# Substitutions in a nanobody against a sigma-70 region 2 protein

The target is an RNA polymerase sigma-70 region 2 domain-containing protein from Microbacteriaceae.

Target sequence: MPSVTDLSDADLVDRTRSGNSTAFGELWRRHARAGRTIARSFTSIDADDLVAEAYTKIFHALSRGHGPIGSFRAYLFTTVRNVAST

Starting nanobody, numbered sequentially rather than by an antibody scheme: QVQLQESGGGLVQAGGSLRLSCAASGTIFSSLTMGWYRQAPGKERELVAGITTRGRTFYADSVKSRFTISRDNAKNTVYLQMNSLKPEDTAVYYCAALRMRDRFEFYWGQGTQVTVSS

Folding the sequences together gives this model.
Amino acid sequence: MPSVTDLSDADLVDRTRSGNSTAFGELWRRHARAGRTIARSFTSIDADDLVAEAYTKIFHALSRGHGPIGSFRAYLFTTVRNVAST
Amino acid sequence: QVQLQESGGGLVQAGGSLRLSCAASGTIFSSLTMGWYRQAPGKERELVAGITTRGRTFYADSVKSRFTISRDNAKNTVYLQMNSLKPEDTAVYYCAALRMRDRFEFYWGQGTQVTVSS
């Protein structure tokens, strides 16, 4: 029986689209530090806030059947950059 | 267990205002990113507004400048002030809460109906 910690990012994304919030929790666990590092390249004051907004938007996109198709980390970088510009 | 209770919905004329409230219980409110979503009949649920634990706000383009999200951590409550309401704002509005510390947690409220008549 595969646990979420054994799944690829692509599999976790697919499960999140299907309504599995535990799968999204694992994407958070894997990538939150990288997201914070990306966010700090735009601001030292708001990095945790930028990450929180970015992950909220990614979760919403996946819940609607959208969101990353390829690299989750590349999508996260793009989302954080877009959030920072607004 | 975490509970989110919305209030403040109702019927309002176009151009009018409403203030929605969402009271949270069963958790540490100050650690939650709070949001408002809405779902019109036959449409997908959409993100309307969010507010982070440190107070950063963000909005859907369709409501920017008309809606204001705020939070009162002493009352464990998040608010959505909705001004200049339009018929297309008619929807069930849902409060949502996310915790993004050492694990991801996500919770929905029950929803409150907002109807904007012309």
């Amino acid at each position: 029986m595969p646990s979420v910690t054994d799944l690829s990012d692509a599999d976790l994304v697919d499960r999140t689209r299907s309504g599995n919030s535990t799968a999204f929790g694992e994407l958070w666990r894997r990538h939150a530090r990288a997201g914070r590092t990306i966010a700090r390249s735009f601001t030292s004051i708001d990095a945790d806030d930028l990450v929180a907004e970015a992950y909220t938007k990614i979760f919403h996109a996946l819940s609607r059947g959208h969101g990353p198709i390829g690299s989750f980390r590349a999508y996260l970088f793009t989302t954080v950059r877009n959030v920072a510009s607004t | 267990q975490v509970q989110l209770q919305e209030s403040g919905g109702g019927l309002v004329q176009a151009g009018g205002s409403l203030r929605l409230s969402c009271a949270a219980s069963g958790t540490i409110f100050s650690s939650l990113t709070m949001g408002w979503y809405r779902q019109a009949p036959g449409k997908e649920r959409e993100l309307v507004a969010g507010i982070t634990t440190r107070g950063r706000t963000f909005y859907a383009d369709s409501v920017k400048s008309r809606f204001t999200i705020s939070r009162d951590n002493a009352k464990n409550t998040v608010y959505l002030q909705m001004n200049s309401l339009k018929p297309e704002d008619t929807a069930v509005y849902y409060c949502a809460a996310l915790r993004m510390r050492d694990r991801f947690e996500f919770y929905w409220g029950q929803g409150t109906q907002v109807t904007v008549s012309s």

Every structure and binding outcome here is a computed prediction, not a measurement.

## Step 1

The starting nanobody is our baseline. Its Thr33, in CDR1, grazes target Ala52 and Thr56, while Phe58, in CDR2, rests against target Glu53 and Thr56. Is predicted binding impaired by Thr33 to Val with Phe58 to Tyr?

Result: Yes, impaired, so the baseline stands. Tyr58 adds a hydrogen bond to target Thr56, but Val33 loses touch with that residue, and contacts with target Leu50, Phe59 and His60 thin out. Those losses may outweigh the new bond.

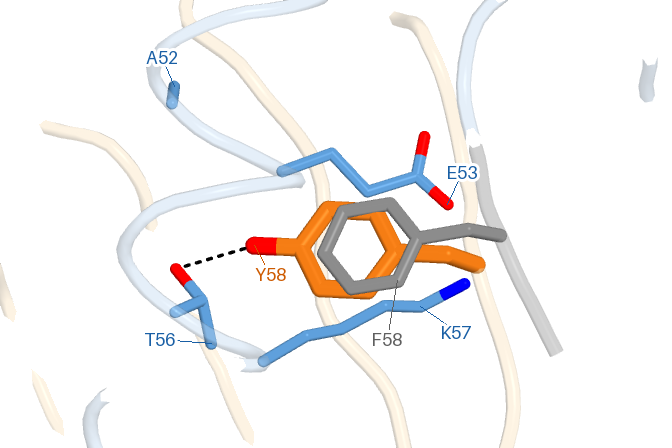
Phe58 to Tyr near target Glu53 and Thr56, with the old side chain gray, the new one orange and target residues blue. Throughout, dashed lines are the polar contacts of just the one model drawn; a bond that most other predictions lack is treated as absent in the text.

## Step 2

Binder Phe58 lies against the target's Glu53 and Thr56, and Arg103, in CDR3, brushes its Trp28. How does predicted affinity change with Phe58 to Glu and Arg103 to Met?

Result: It falls, and both are discarded. Met103 still only brushes the tryptophan. Glu58 forms a salt bridge with target Lys57 and a hydrogen bond with His60, but the nanobody shifts, separating its Thr52 from target Asp49. The new pairing may pull it out of register.

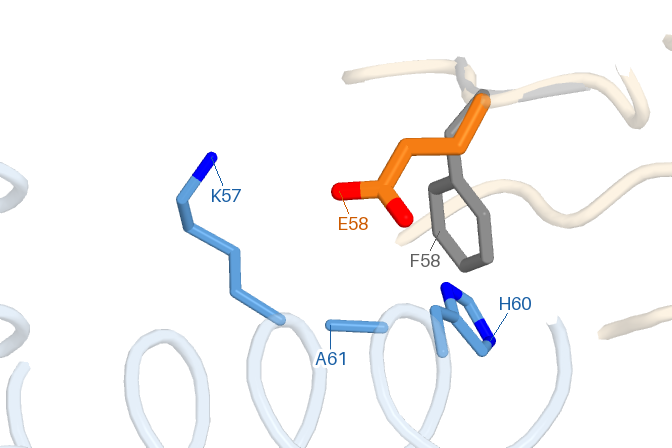
Phe58 to Glu near target Lys57 and His60, with the old binder overlaid on the new pose.

## Step 3

Arg56, in CDR2, lies along target Asp49 and Leu50, forms a salt bridge with Glu53 and hydrogen-bonds to the Val83 backbone. Does Arg56 to Tyr leave predicted binding intact?

Result: No, it weakens it, and arginine stays. Tyrosine touches target Asp49 and hydrogen-bonds to Glu53, but loses the salt bridge and the backbone bond. This acidic patch probably prefers a long, positive side chain.

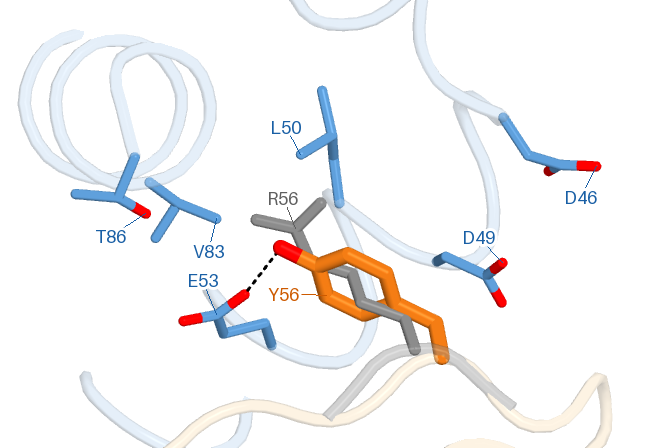
Arg56 to Tyr among target Asp49, Leu50, Glu53 and Val83.

## Step 4

Binder Arg56 pairs with target Glu53, while Phe104, in CDR3, sits against target Phe24, Gly25 and Phe59. Which way, if any, would Arg56 to Gln with Phe104 to Tyr move predicted binding?

Result: Sharply downward, and neither is kept. No reliable complex emerges, so we cannot read new contacts. Removing a charge or bringing a hydroxyl to a nonpolar patch could each be responsible.

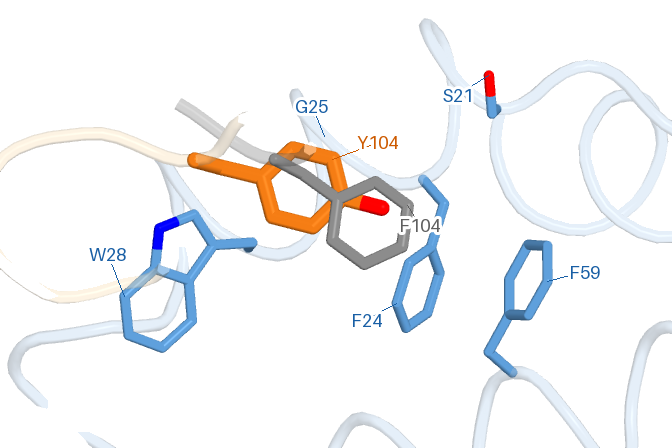
Phe104 to Tyr, with target Phe24, Gly25 and Phe59.

## Step 5

Thr52, in CDR2, nestles against target Asp49 and hydrogen-bonds to it. Before we order Thr52 to Arg, is it expected to hurt binding?

Result: Yes, badly, so threonine stays. The nanobody's placement becomes uncertain. Arginine complements aspartate in charge, but may be too bulky for this spot.

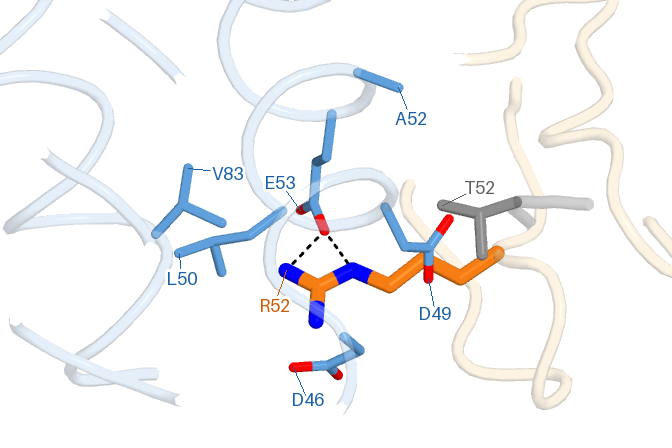
Thr52 to Arg, with target Asp49, Ala52 and Glu53.

## Step 6

Binder Phe58 covers target Glu53 and Thr56, and Phe106, in CDR3, meets target Phe59. Is predicted binding impaired by Phe58 to Lys with Phe106 to Val?

Result: Yes, severely, and the baseline holds. There is no trustworthy structure to inspect. Losing two aromatic surfaces may be costly, but we cannot divide the blame.

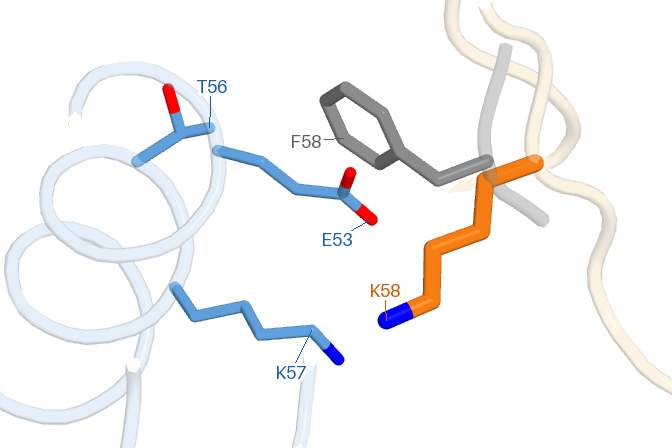
Phe58 to Lys, with target Glu53, Thr56 and Lys57.

## Step 7

Return to binder Arg56, with its bonds to target Glu53 and Val83. What happens to predicted affinity with Arg56 to Ile?

Result: It falls steeply, and arginine remains. No convincing bound arrangement appears. Isoleucine's side chain offers neither charge nor hydrogen bonds, which may explain why it fares worse than tyrosine.

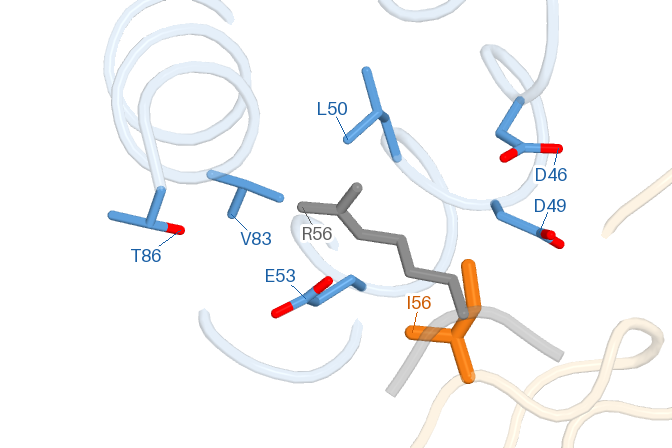
Arg56 to Ile, with target Asp49, Glu53 and Val83.

## Step 8

In CDR3, Arg101 hydrogen-bonds through its backbone to target Trp28, and Phe106 touches target Phe59. Does Arg101 to Gly with Phe106 to Glu leave predicted binding intact?

Result: Yes, and it improves it greatly, giving a new baseline. Both contacts survive, and binder Leu98 now reaches target Phe59, although Arg56 leaves target Leu50. Glycine may let the loop settle more comfortably, but neither substitution can claim the gain alone.

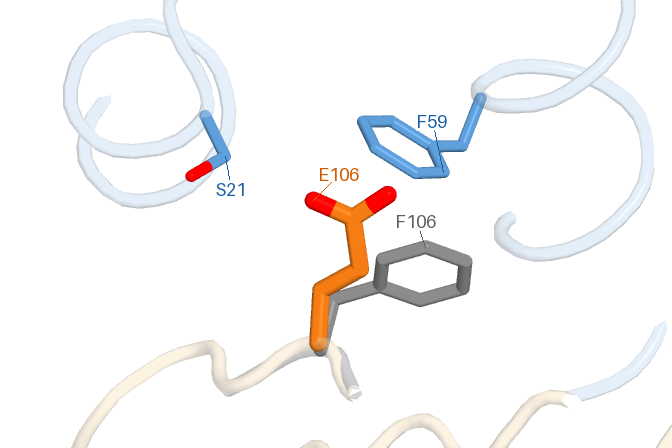
Phe106 to Glu near target Ser21 and Phe59.

## Step 9

Asp102, in CDR3, makes no lasting contact with the target. In what direction, if any, would Asp102 to Pro move predicted binding?

Result: Upward, and proline joins the baseline. Its ring lies against target Trp28, while binder Phe104 trades target Gly25 for Ser21. Binder Gly101 loses its backbone hydrogen bond, but the added nonpolar contact and a stiffer loop plausibly more than compensate.

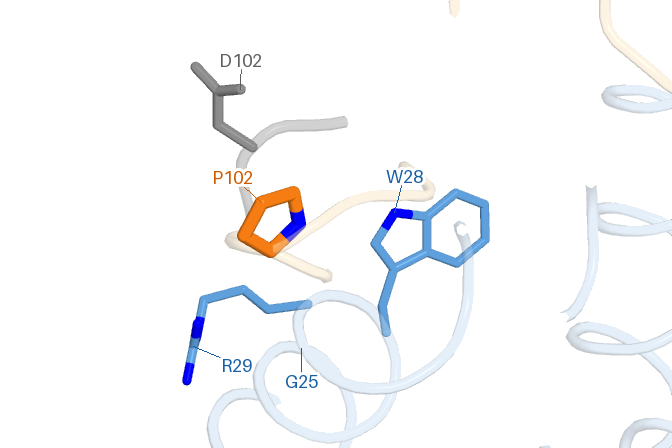
Asp102 to Pro near target Gly25, Trp28 and Arg29, with the old binder overlaid on the new pose.

## Step 10

Arg54, in CDR2, forms a salt bridge with Asp46 in a target loop. Before ordering Arg54 to Ser, should we expect binding to suffer?

Result: No, it is essentially neutral, and the baseline is unchanged. Serine hydrogen-bonds to target Asp49 instead, which may offset the lost salt bridge.

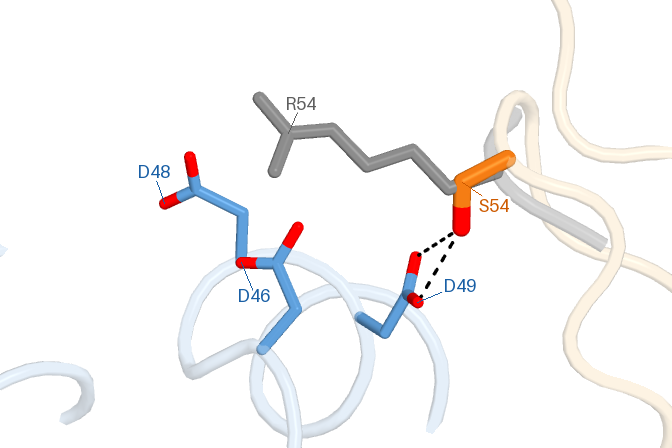
Arg54 to Ser near target Asp46, Asp48 and Asp49.

## Step 11

Binder Arg54 pairs with target Asp46, and Phe104 contacts target Ser21, Phe24 and Phe59. Is predicted binding impaired by Arg54 to Leu with Phe104 to Val?

Result: Yes, heavily, and both are dropped. The complex cannot be modelled with confidence. Leucine cannot hydrogen-bond to the aspartates and valine offers less surface than phenylalanine, so either could be at fault.

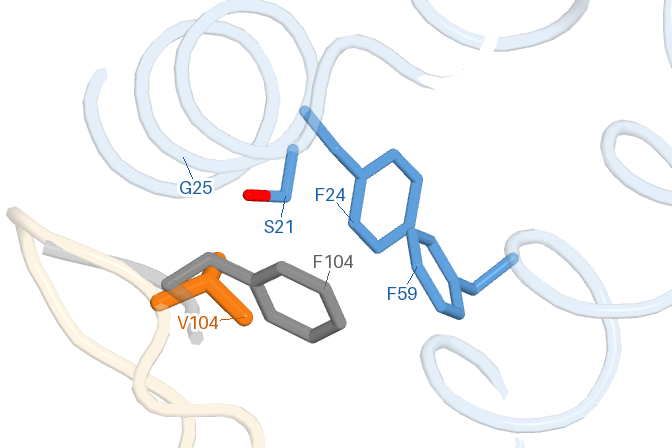
Phe104 to Val, with target Ser21, Phe24 and Phe59.

## Step 12

Binder Arg54 still faces target Asp46, while Met100, in CDR3, touches target Trp28, Ala52, Tyr55 and Thr56. How does predicted affinity respond to Arg54 to Lys with Met100 to Leu?

Result: It rises, and both enter the baseline. Lys54 forms salt bridges with target Asp46 and Asp48 and touches Asp49. Leu100 keeps only target Trp28 and Ala52, and framework Glu44 gains a hydrogen bond to target His66. Broader charge pairing may help, though the substitutions are not tested separately.

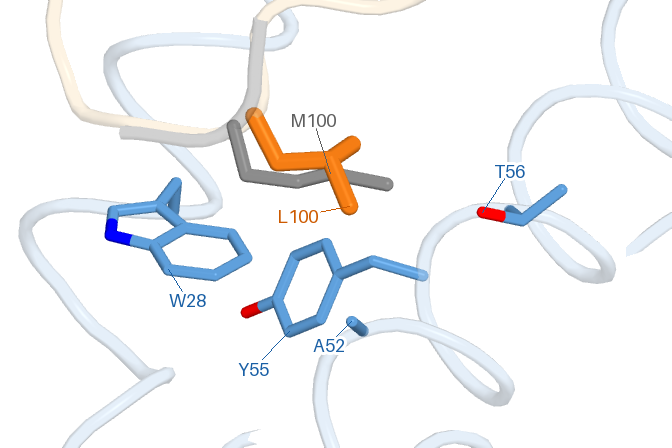
Met100 to Leu among target Trp28, Ala52, Tyr55 and Thr56.

## Step 13

Gly101, in CDR3, now only skims target Gly25 and Trp28. Does Gly101 to Lys leave predicted binding intact?

Result: No, it impairs it greatly, so glycine stays. Lysine forms a salt bridge with target Asp48 but approaches the like-charged Arg36, and framework hydrogen bonds to target His60 and His66 vanish. Repulsion may contribute, as may fitting any side chain here.

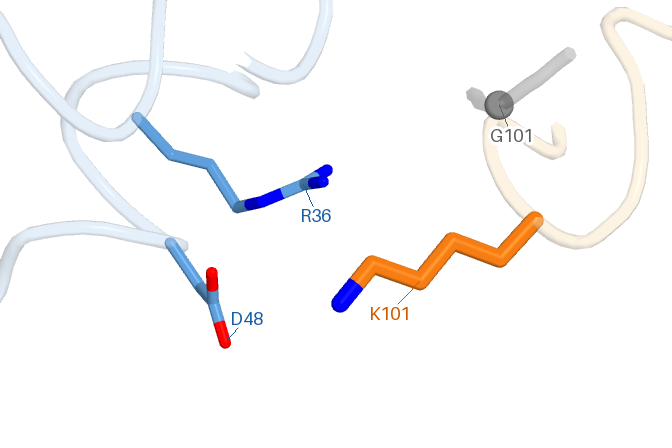
Gly101 to Lys near target Arg36 and Asp48, with the old binder overlaid on the new pose.

## Step 14

Consider the opposite charge at binder Gly101, beside target Gly25 and Trp28. Which way, if any, would Gly101 to Glu move predicted binding?

Result: Far downward, and glycine stays again. Glutamate pairs with target Arg36, but binder Pro102 leaves target Trp28, and Lys54 loses target Asp48 and Asp49. Since both charges fare badly, the loop's shape probably matters more than charge.

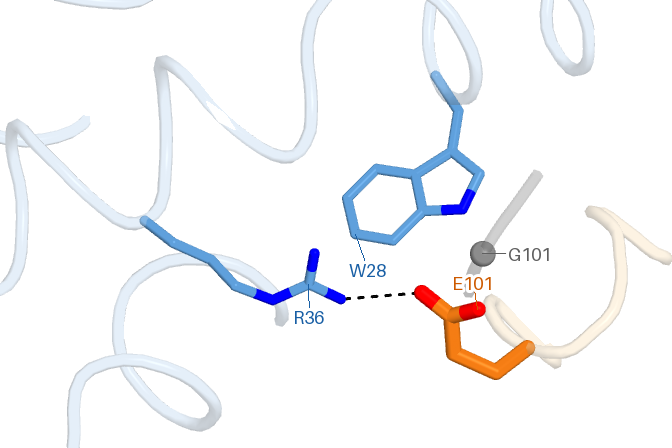
Gly101 to Glu near target Trp28 and Arg36, with the old binder overlaid on the new pose.

## Step 15

Binder Gly101 skims target Gly25 and Trp28, and Phe104 meets target Ser21, Phe24 and Phe59. Before we order Gly101 to Leu with Phe104 to Leu, is the pair predicted to hurt binding?

Result: Yes, substantially, and we keep the baseline. Leu101 contacts target Trp28, but Leu104 exchanges target Phe59 for Gly25, and framework bonds to target His60 and His66 disappear. Either a rearranged loop or the missing aromatic contact could explain the drop.

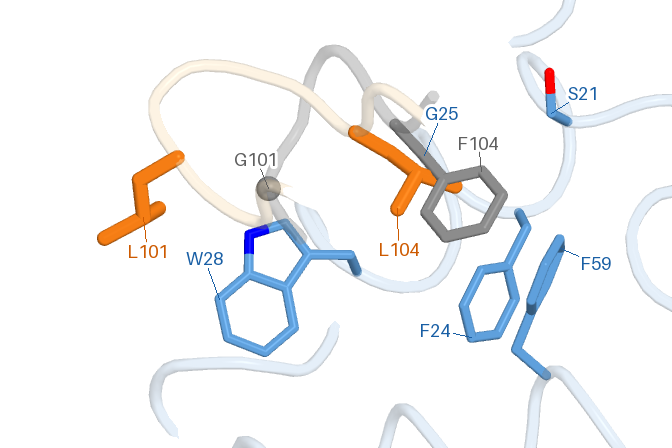
Gly101 to Leu and Phe104 to Leu near target Phe24, Trp28 and Phe59.

## Step 16

Binder Phe58 still rests on target Glu53 and Thr56. Is predicted binding impaired by Phe58 to Trp?

Result: Yes, and phenylalanine remains. Tryptophan additionally reaches target Lys57, but framework Arg45 and Leu47 lose backbone hydrogen bonds to target His60, and Glu44 loses its bond to target His66. The larger ring may lever the framework away.

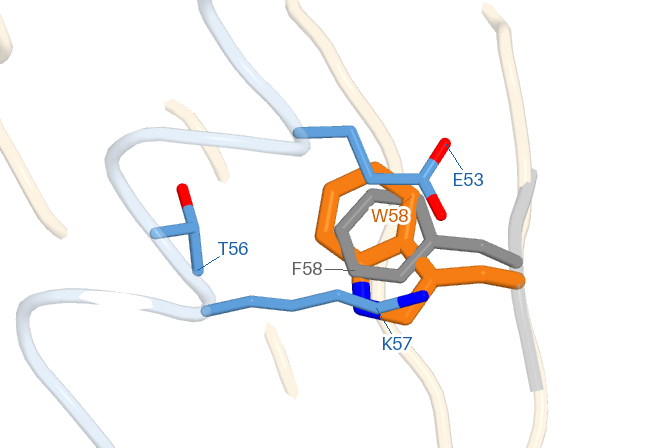
Phe58 to Trp near target Glu53, Thr56 and Lys57.

## Step 17

In CDR3, Gly101 lightly contacts target Gly25 and Trp28, and Glu106 lies against target Phe59. What becomes of predicted affinity with Gly101 to Ile and Glu106 to Val?

Result: It falls sharply, and neither is kept. Val106 still meets target Phe59, but Ile101 finds no stable partner, and framework bonds to target His60 and His66 are lost. As with every replacement of Gly101, binder Leu100 gains a backbone hydrogen bond to target Trp28, suggesting a rearranged loop, though valine's role remains unresolved.

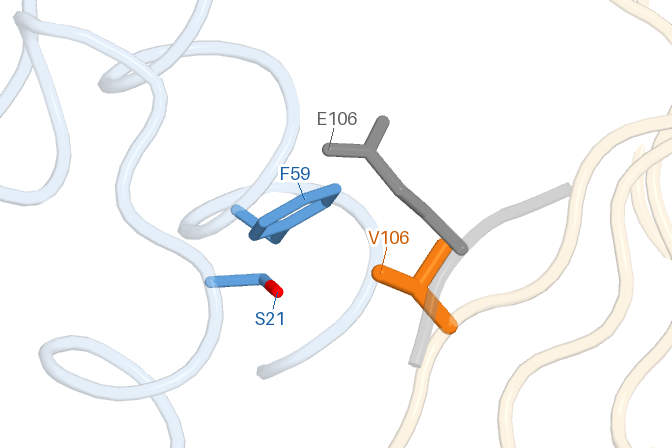
Glu106 to Val near target Ser21 and Phe59.

## What the predictions favor

The best design comes from step 12 and carries Arg54 to Lys, Met100 to Leu, Arg101 to Gly, Asp102 to Pro and Phe106 to Glu. It is predicted to bind far better than the starting nanobody, with a confidently modelled interface.

Final sequence: QVQLQESGGGLVQAGGSLRLSCAASGTIFSSLTMGWYRQAPGKERELVAGITTKGRTFYADSVKSRFTISRDNAKNTVYLQMNSLKPEDTAVYYCAALRLGPRFEEYWGQGTQVTVSS

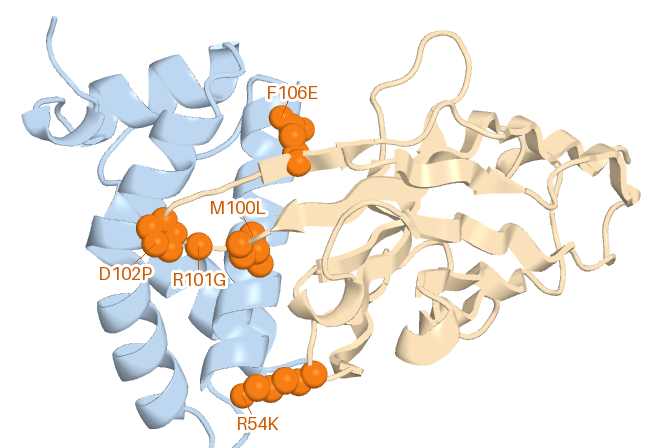
The final complex, with the target pale blue, the binder pale orange and side chains that differ from the start as orange spheres.

Against the target's acidic stretch from Asp46 to Glu53, the predictions favor a polar CDR2: small, hydrogen-bonding Thr52, long, positive Arg56, and lysine at 54, where arginine and serine also serve. Phe58 suits the neighboring helix surface better than any alternative tried.

Against target Phe24, Trp28 and Phe59, they favor a largely nonpolar CDR3 face of Leu98, Leu100, Pro102 and Phe104, with glycine at 101 and Glu106 alongside. Phe104 is only ever replaced alongside another substitution, so its importance is less certain. Framework Tyr37, Glu44, Arg45 and Leu47 complete the interface at target His60, Ser63, Arg64 and His66.

The predictions argue against a side chain at binder position 101, arginine at 52, loss of the charge at 56 and extra bulk at 58. They also discourage buying a new salt bridge or hydrogen bond at the cost of established contacts elsewhere.